The target was a protein from Hyphomicrobiales annotated as a transporter. Its binding site comprised a strand bearing a tryptophan, an acidic loop on one side, a more hydrophobic loop on the other, and parts of nearby helices.

Target sequence: MSRYTVQITNGTTTDDEGTIGYDRPLRTFFLQAFPDPETDECALWLGAFLEEYPTLESIIEAARTQGYEVRGLTKEMMLAMLKEAGPPHPPSLGERLGIVR

Starting antibody Fv: VH: EVQLQESGPSLVKPSQTLSLTCSVTGDSVTNYYWSWIRKFPGNKLEYMGYIYGGGHTYYHPSLKSRISITRDTSKNQYYLQLNSVTTEDTATYYCARFPFIYWGQGTSVTVSS VL: DIVLTQSPATLSVTPGDSVSLSCRASQSVDSALHWYQQKSHESPRLLIKYASQRASGIPSRFSGSGSGTDFTLSINSVETEDFGMYFCQQSFTRPITFGGGTKLEIK

Folding the sequences together gives this model.
Amino acid sequence: MSRYTVQITNGTTTDDEGTIGYDRPLRTFFLQAFPDPETDECALWLGAFLEEYPTLESIIEAARTQGYEVRGLTKEMMLAMLKEAGPPHPPSLGERLGIVR
Amino acid sequence: EVQLQESGPSLVKPSQTLSLTCSVTGDSVTNYYWSWIRKFPGNKLEYMGYIYGGGHTYYHPSLKSRISITRDTSKNQYYLQLNSVTTEDTATYYCARFPFIYWGQGTSVTVSS
Amino acid sequence: DIVLTQSPATLSVTPGDSVSLSCRASQSVDSALHWYQQKSHESPRLLIKYASQRASGIPSRFSGSGSGTDFTLSINSVETEDFGMYFCQQSFTRPITFGGGTKLEIK
Repeated sequence: MSRYTVQITNGTTTDDEGTIGYDRPLRTFFLQAFPDPETDECALWLGAFLEEYPTLESIIEAARTQGYEVRGLTKEMMLAMLKEAGPPHPPSLGERLGIVR
Repeated sequence: EVQLQESGPSLVKPSQTLSLTCSVTGDSVTNYYWSWIRKFPGNKLEYMGYIYGGGHTYYHPSLKSRISITRDTSKNQYYLQLNSVTTEDTATYYCARFPFIYWGQGTSVTVSS
Repeated sequence: DIVLTQSPATLSVTPGDSVSLSCRASQSVDSALHWYQQKSHESPRLLIKYASQRASGIPSRFSGSGSGTDFTLSINSVETEDFGMYFCQQSFTRPITFGGGTKLEIK
């Protein structure tokens, strides 16, 4: 599982220690930000379940739909995550028809 | 500290709608996955569904035709509605935040004529 | 749905014994398997997340192991406050499912 630090912001609340990566067992990109200091669980958590976000574009768009922008994502990070993801698996029916490209 | 508390009727007649409220303190219902889970007589747990993020919901497929989970961000509450109940819906209902570290105390609901 | 089968249904032990509780998944859940304790008159309490990670505040006598389909919760030197129900739960894929539970009781 790769993890890279990025900035996650909605214009009023910002987490400079947000995390983006690819989870190989779940076959999904994931995004986490705004951890609960007592439990370490994140208030923003995309990619918690099997095959939710099979492409980097799909998770970036899902974040935007919730009002968040991902900043500081470098080409090196993107290429590393894409290499780990490999060829995409078929997304769920809802994802193929839904809000992701 | 995050706290969740269920409220609603303890007795509902068959064919009616079960409506429960979860009041949340210590965090916003606009963050995290906010879930309903029930425990049947005999200690069987069933995950019912969640509301997340911008109001996106997920429902257990066996309940999808009769369940609704909504929220009111101004009251910091989220709600369960379960339509057309039968005696098989008799259970203790919990609100909980995924991953289920925080749970409400549970509320016992009996479906009986 | 992924079915989680817990065994044994009941485990009777004396305080100080070490025990293992089993959870088997009908298909792989990788490491997305979690363990809960529920005592009488209480809500469930998270013990172990992601097969082996103790939740905050959980005593070190609790440990978890396994991946894929076979998982174990171990309690080294059971204490009197440990008696109650234990459930496994998977979050690998929706719907989220729970095991049927193991009752840990005093011998």

Residues were numbered sequentially along each chain, with antibody residues marked heavy or light. All structures and binding effects were model predictions, and experiments might show otherwise.

Round 1 put tyrosine in place of heavy His56 and glutamate in place of light Phe92. The predicted consequence was much weaker binding, with no reliable pose. Light Phe92 had rested against target Pro25, Leu26 and Leu50, a nonpolar patch probably ill suited to a carboxylate, whereas heavy His56 had only grazed target Thr65.

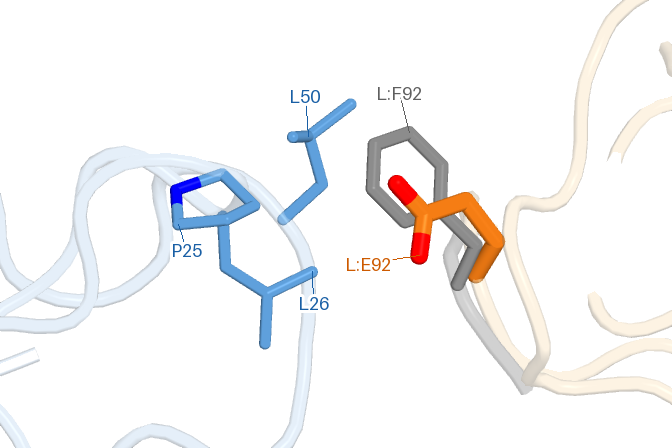
Glutamate (orange) in place of light Phe92 (gray), with target Pro25, Leu26 and Leu50 (blue). Each close-up shows one of several predicted models, with close polar atoms joined by dashes; the text follows the consensus of the predictions, so the two can differ.

In round 2, with arginine in place of heavy His56, methionine in place of light Phe92 and tyrosine in place of light Arg94, the interface was predicted to become far weaker. The two light residues had covered the nonpolar patch and target Phe49. The variant could not be placed confidently, and no single replacement could be blamed.

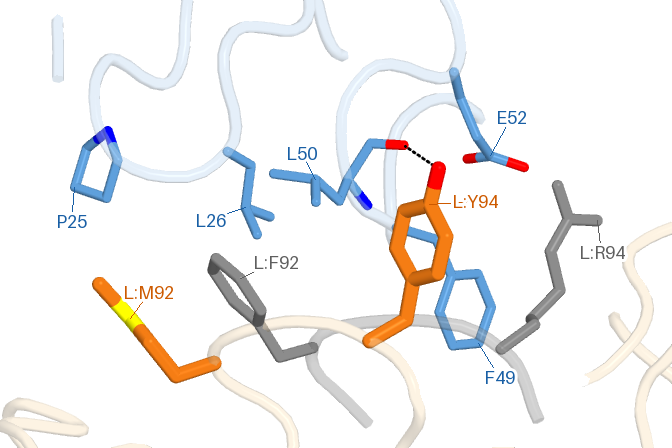
Methionine and tyrosine in place of light Phe92 and Arg94, with target Leu26, Phe49, Leu50 and Glu52.

The round 3 variant, with methionine in place of heavy Tyr52 and tyrosine in place of heavy Arg97, looked like a large step backward in the model. Its pose was uncertain, but methionine could not reproduce the tyrosine's hydrogen bond to the target Trp45 backbone, nor tyrosine the arginine's salt bridge to target Asp36.

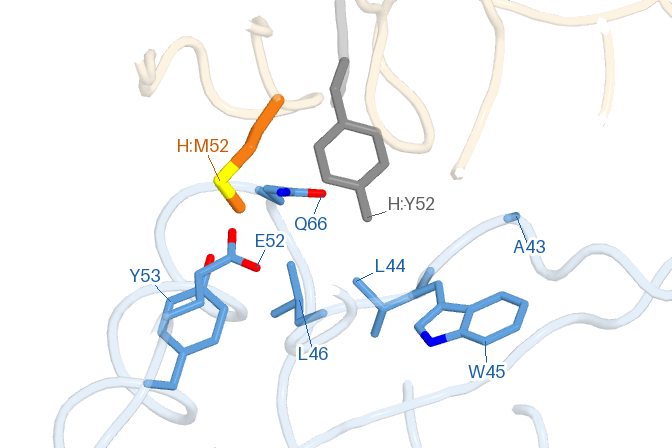
Methionine in place of heavy Tyr52, with target Trp45, Leu46 and Gln66.

Following round 4, with threonine in place of heavy Gly53 and tyrosine in place of light Ser56, the antibody was expected to bind less tightly. Threonine increased contact with target Gln66, but light position 56 lost its faint contact with target Glu38, and heavy Pro99 no longer lay against target Trp45.

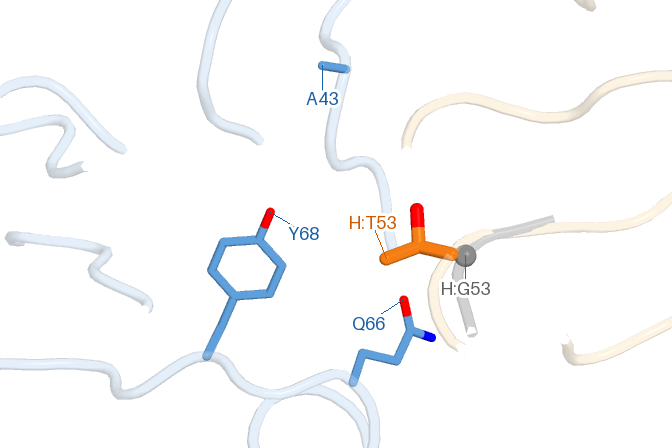
Threonine in place of heavy Gly53, with target Ala43, Gln66 and Tyr68.

In round 5, the modeled complex suggested that phenylalanine in place of heavy Pro99 loosened binding. Both side chains at this CDR-H3 position met target Glu41 and Trp45, so the contacts did not explain the decline.

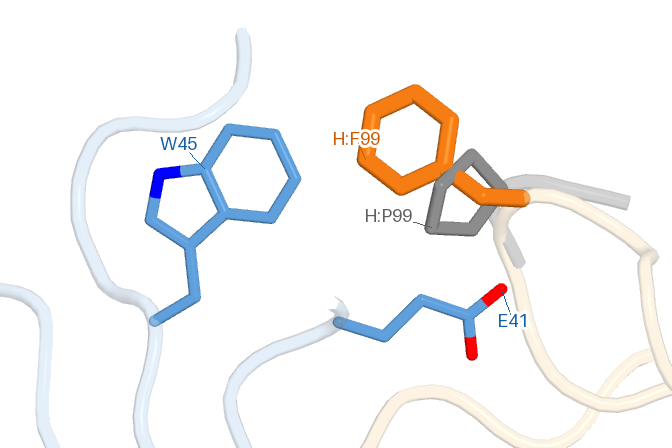
Phenylalanine in place of heavy Pro99, with target Glu41 and Trp45.

The round 6 binder, with isoleucine in place of heavy Tyr102 and phenylalanine in place of light Thr93, was a far weaker predicted hit than the best design so far, still the starting antibody. Light position 93 kept its contact with target Leu50. Isoleucine, however, gave up the tyrosine's packing against target Thr39 and only brushed target Glu41, a possible source of the loss.

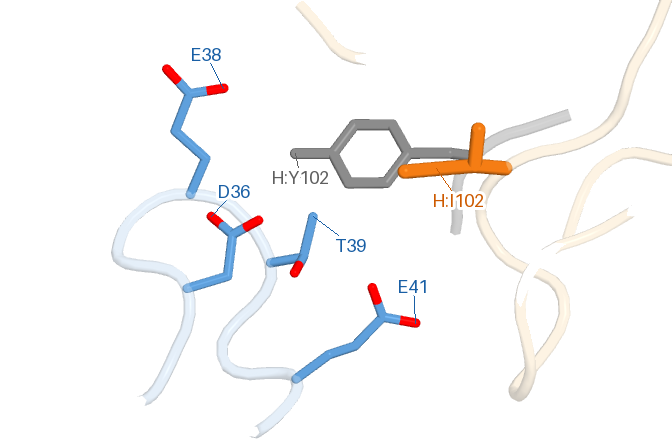
Isoleucine in place of heavy Tyr102, with target Glu38, Thr39 and Glu41.

Round 7 put phenylalanine in place of heavy Tyr52 and arginine in place of heavy Pro99. The computed consequence was weakened binding. Arginine gained a salt bridge to target Glu41, but phenylalanine, lacking a hydroxyl, lost the hydrogen bond to the target Trp45 backbone. Heavy Tyr33 and Tyr50 also left target Phe49, and the losses apparently outweighed the gains.

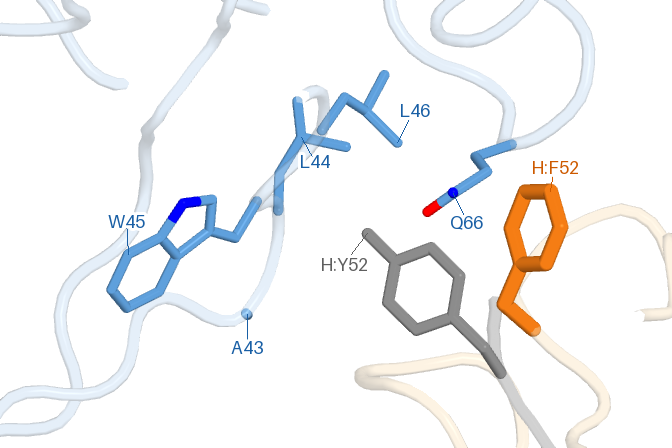
Phenylalanine in place of heavy Tyr52, with target Trp45, Leu46 and Gln66.

In round 8, with arginine in place of heavy Tyr33, asparagine in place of heavy Gly53 and phenylalanine in place of heavy Pro99, the interface was predicted to become stronger. Arginine kept the hydrogen bond to the target Trp45 backbone, though not the contact with target Phe49. Asparagine settled against target Gln66, and the phenylalanine's backbone bonded to target Glu41. An unfavorable approach of heavy Asp27 to target Asp36 also disappeared. Since heavy Phe99 alone had fared worse, its effect may have depended on its partners. All three were carried forward.

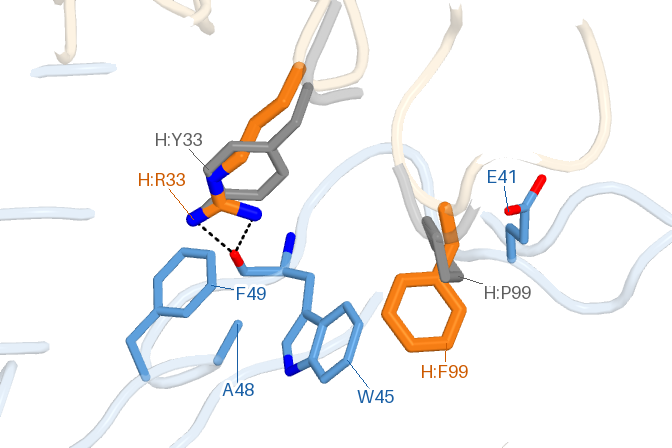
Arginine and phenylalanine in place of heavy Tyr33 and Pro99, with target Glu41, Trp45 and Phe49.

The round 9 variant, with isoleucine in place of heavy Arg97, histidine in place of heavy Phe98 and tyrosine in place of light Ser91, looked like a major predicted setback. No dependable pose emerged. Heavy Arg97 had by now bridged target Asp36 and Glu41, which isoleucine could not do. Heavy Phe98 had lain against target Phe49, which light Ser91 had just reached.

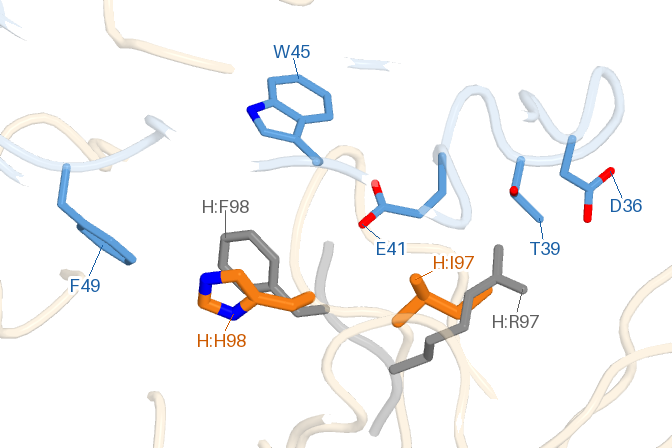
Isoleucine and histidine in place of heavy Arg97 and Phe98, with target Asp36, Glu41 and Phe49.

After round 10 put isoleucine in place of heavy Tyr52 and tyrosine in place of light Arg94, the antibody was expected to bind much less tightly. The pose was unresolved, but the replacements removed both the hydroxyl that had bonded to target Trp45 and the charge that had paired with target Glu52.

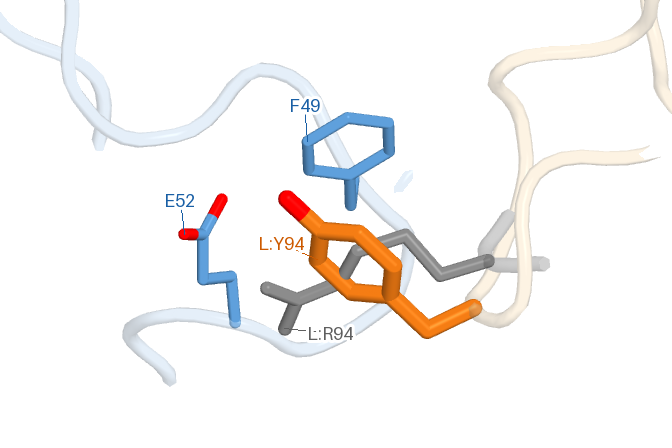
Tyrosine in place of light Arg94, with target Phe49 and Glu52.

In round 11, modeling suggested that tyrosine in place of heavy Ile101 tightened binding, and it was kept. Both residues contacted target Thr39 and Glu41. A broad ring with a polar tip may have suited this acidic loop better, although the unchanged partners left the reason open.

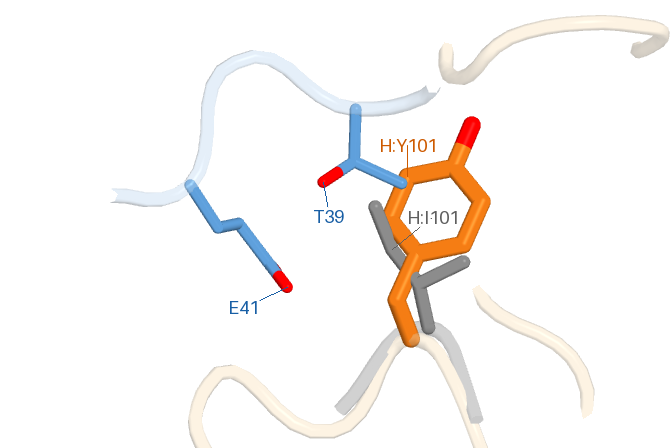
Tyrosine in place of heavy Ile101, with target Thr39 and Glu41.

The round 12 binder, with isoleucine in place of heavy Arg33, was a much weaker predicted hit than the best design so far. This CDR-H1 position lost its hydrogen bond to the target Trp45 backbone, as did heavy Tyr52. Tyrosine and arginine had both supplied that bond, suggesting a need for a long hydrogen-bond donor.

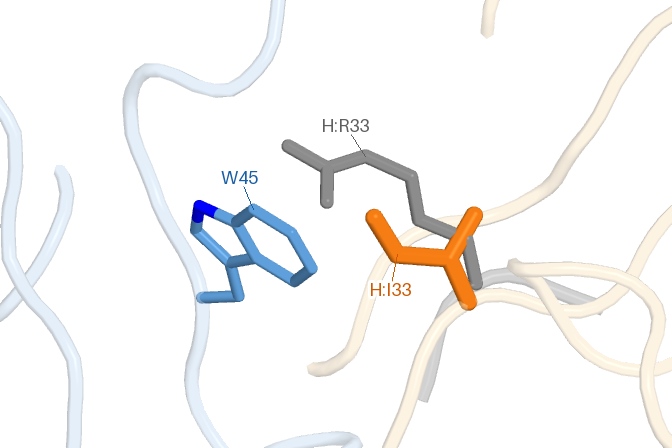
Isoleucine in place of heavy Arg33, with target Trp45 and the earlier binder laid onto the new pose.

Round 13 put serine in place of heavy Tyr101, and the predicted consequence was roughly preserved binding. Serine still touched target Thr39 and traded packing against target Glu41 for a hydrogen bond, while heavy Phe99 gained contact with that glutamate. A ring thus seemed dispensable, though the tyrosine was retained.

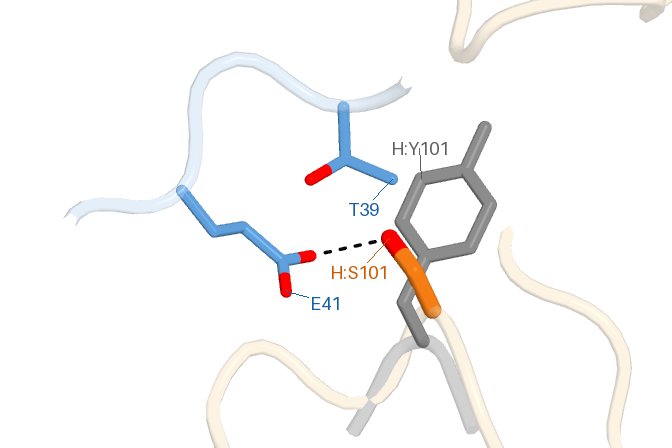
Serine in place of heavy Tyr101, with target Thr39 and Glu41.

In round 14, with valine in place of heavy Tyr52, arginine in place of heavy Phe98 and tyrosine in place of light Arg94, the modeled interface became far weaker, without a trustworthy pose. The original residues had supplied hydrogen bonds to the backbone of target Ala43 and Trp45, packing around target Phe49 and a salt bridge to target Glu52. Their contributions could not be separated.

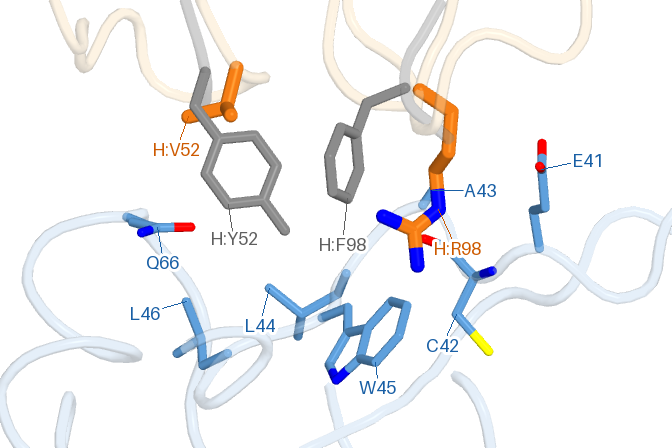
Valine and arginine in place of heavy Tyr52 and Phe98, laid onto the earlier pose, with target Ala43, Trp45 and Gln66.

The round 15 variant, with phenylalanine in place of heavy Tyr52, isoleucine in place of heavy Arg97 and valine in place of light Thr93, looked far worse in the prediction. It could not be positioned reliably. The hydroxyl facing the target strand and the charge facing the acidic loop were both gone, while the change beside target Leu50 largely preserved shape.

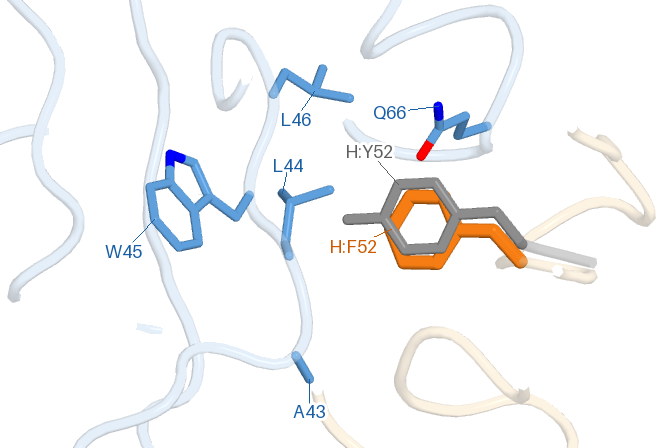
Phenylalanine in place of heavy Tyr52, laid onto the earlier pose, with target Ala43, Trp45 and Gln66.

Following round 16, with glycine in place of heavy Asn53 and valine in place of light Tyr50, binding was expected to be much looser. Glycine surrendered the asparagine's hydrogen bond and packing with target Gln66, and valine lost a marginal contact with target Trp45. Heavy Tyr52 also lost its bond to that tryptophan, and target Glu52 switched from light Arg94 to heavy Arg33, suggesting a wider rearrangement.

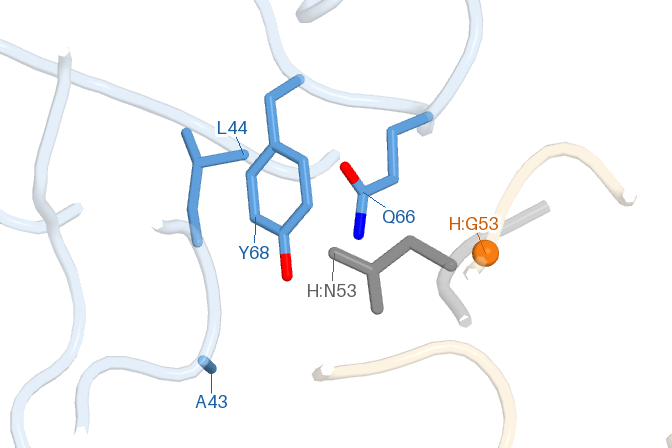
Glycine in place of heavy Asn53, with target Ala43, Gln66 and Tyr68.

In round 17, the modeled complex suggested that tyrosine in place of light Ala32 and asparagine in place of light Ser56 tightened binding. Neither old residue had steadily engaged the target. Tyrosine now reached target Leu26 and hydrogen-bonded to target Asp23, while asparagine bonded to the target Glu38 backbone. Either or both could have helped, and both were kept.

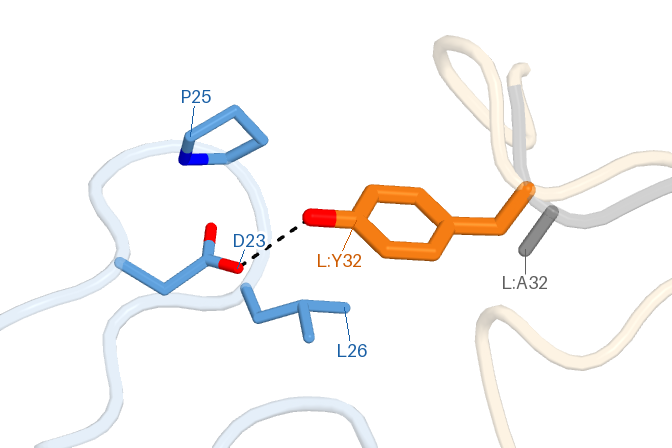
Tyrosine in place of light Ala32, with target Asp23, Pro25 and Leu26.

The best design overall carried heavy Arg33, Asn53, Phe99 and Tyr101 with light Tyr32 and Asn56. It had a confidently modeled interface and was predicted to bind far better than the starting antibody.

Final design: VH: EVQLQESGPSLVKPSQTLSLTCSVTGDSVTNYRWSWIRKFPGNKLEYMGYIYNGGHTYYHPSLKSRISITRDTSKNQYYLQLNSVTTEDTATYYCARFFFYYWGQGTSVTVSS VL: DIVLTQSPATLSVTPGDSVSLSCRASQSVDSYLHWYQQKSHESPRLLIKYASQRANGIPSRFSGSGSGTDFTLSINSVETEDFGMYFCQQSFTRPITFGGGTKLEIK

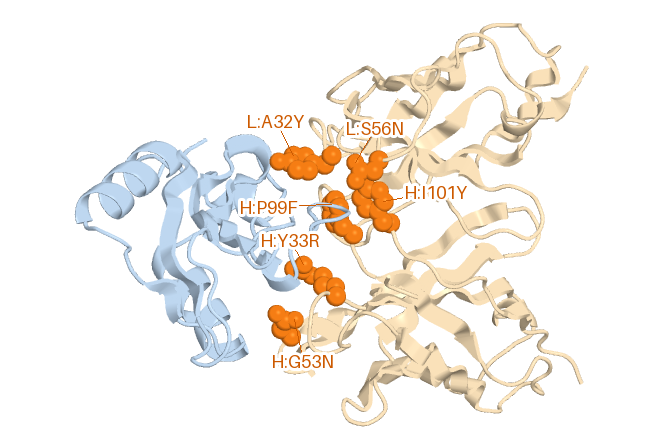
The final complex, with the target pale blue, the antibody pale orange and the replaced side chains as orange spheres.

Taken together, the predictions favored long hydrogen-bond donors facing the target Trp45 backbone, as in heavy Arg33 and Tyr52, with heavy Asn53 beside target Gln66. At the acidic loop they favored a positive charge at heavy 97, tyrosine or serine at heavy 101 and tyrosine at heavy 102. The hydrophobic surface around target Leu26, Phe49 and Leu50 appeared to suit phenylalanine at heavy 98 and light 92, with light Arg94 reaching target Glu52. Larger hydrogen-bonding residues at light 32 and 56 extended the rim, while heavy Phe99 was favored only in combination. The predictions argued against aliphatic residues at heavy 33, 52 or 97, removal of the heavy Tyr52 hydroxyl, and charge in place of heavy Phe98 or light Phe92, although most of these preferences were inferred from replacements made together.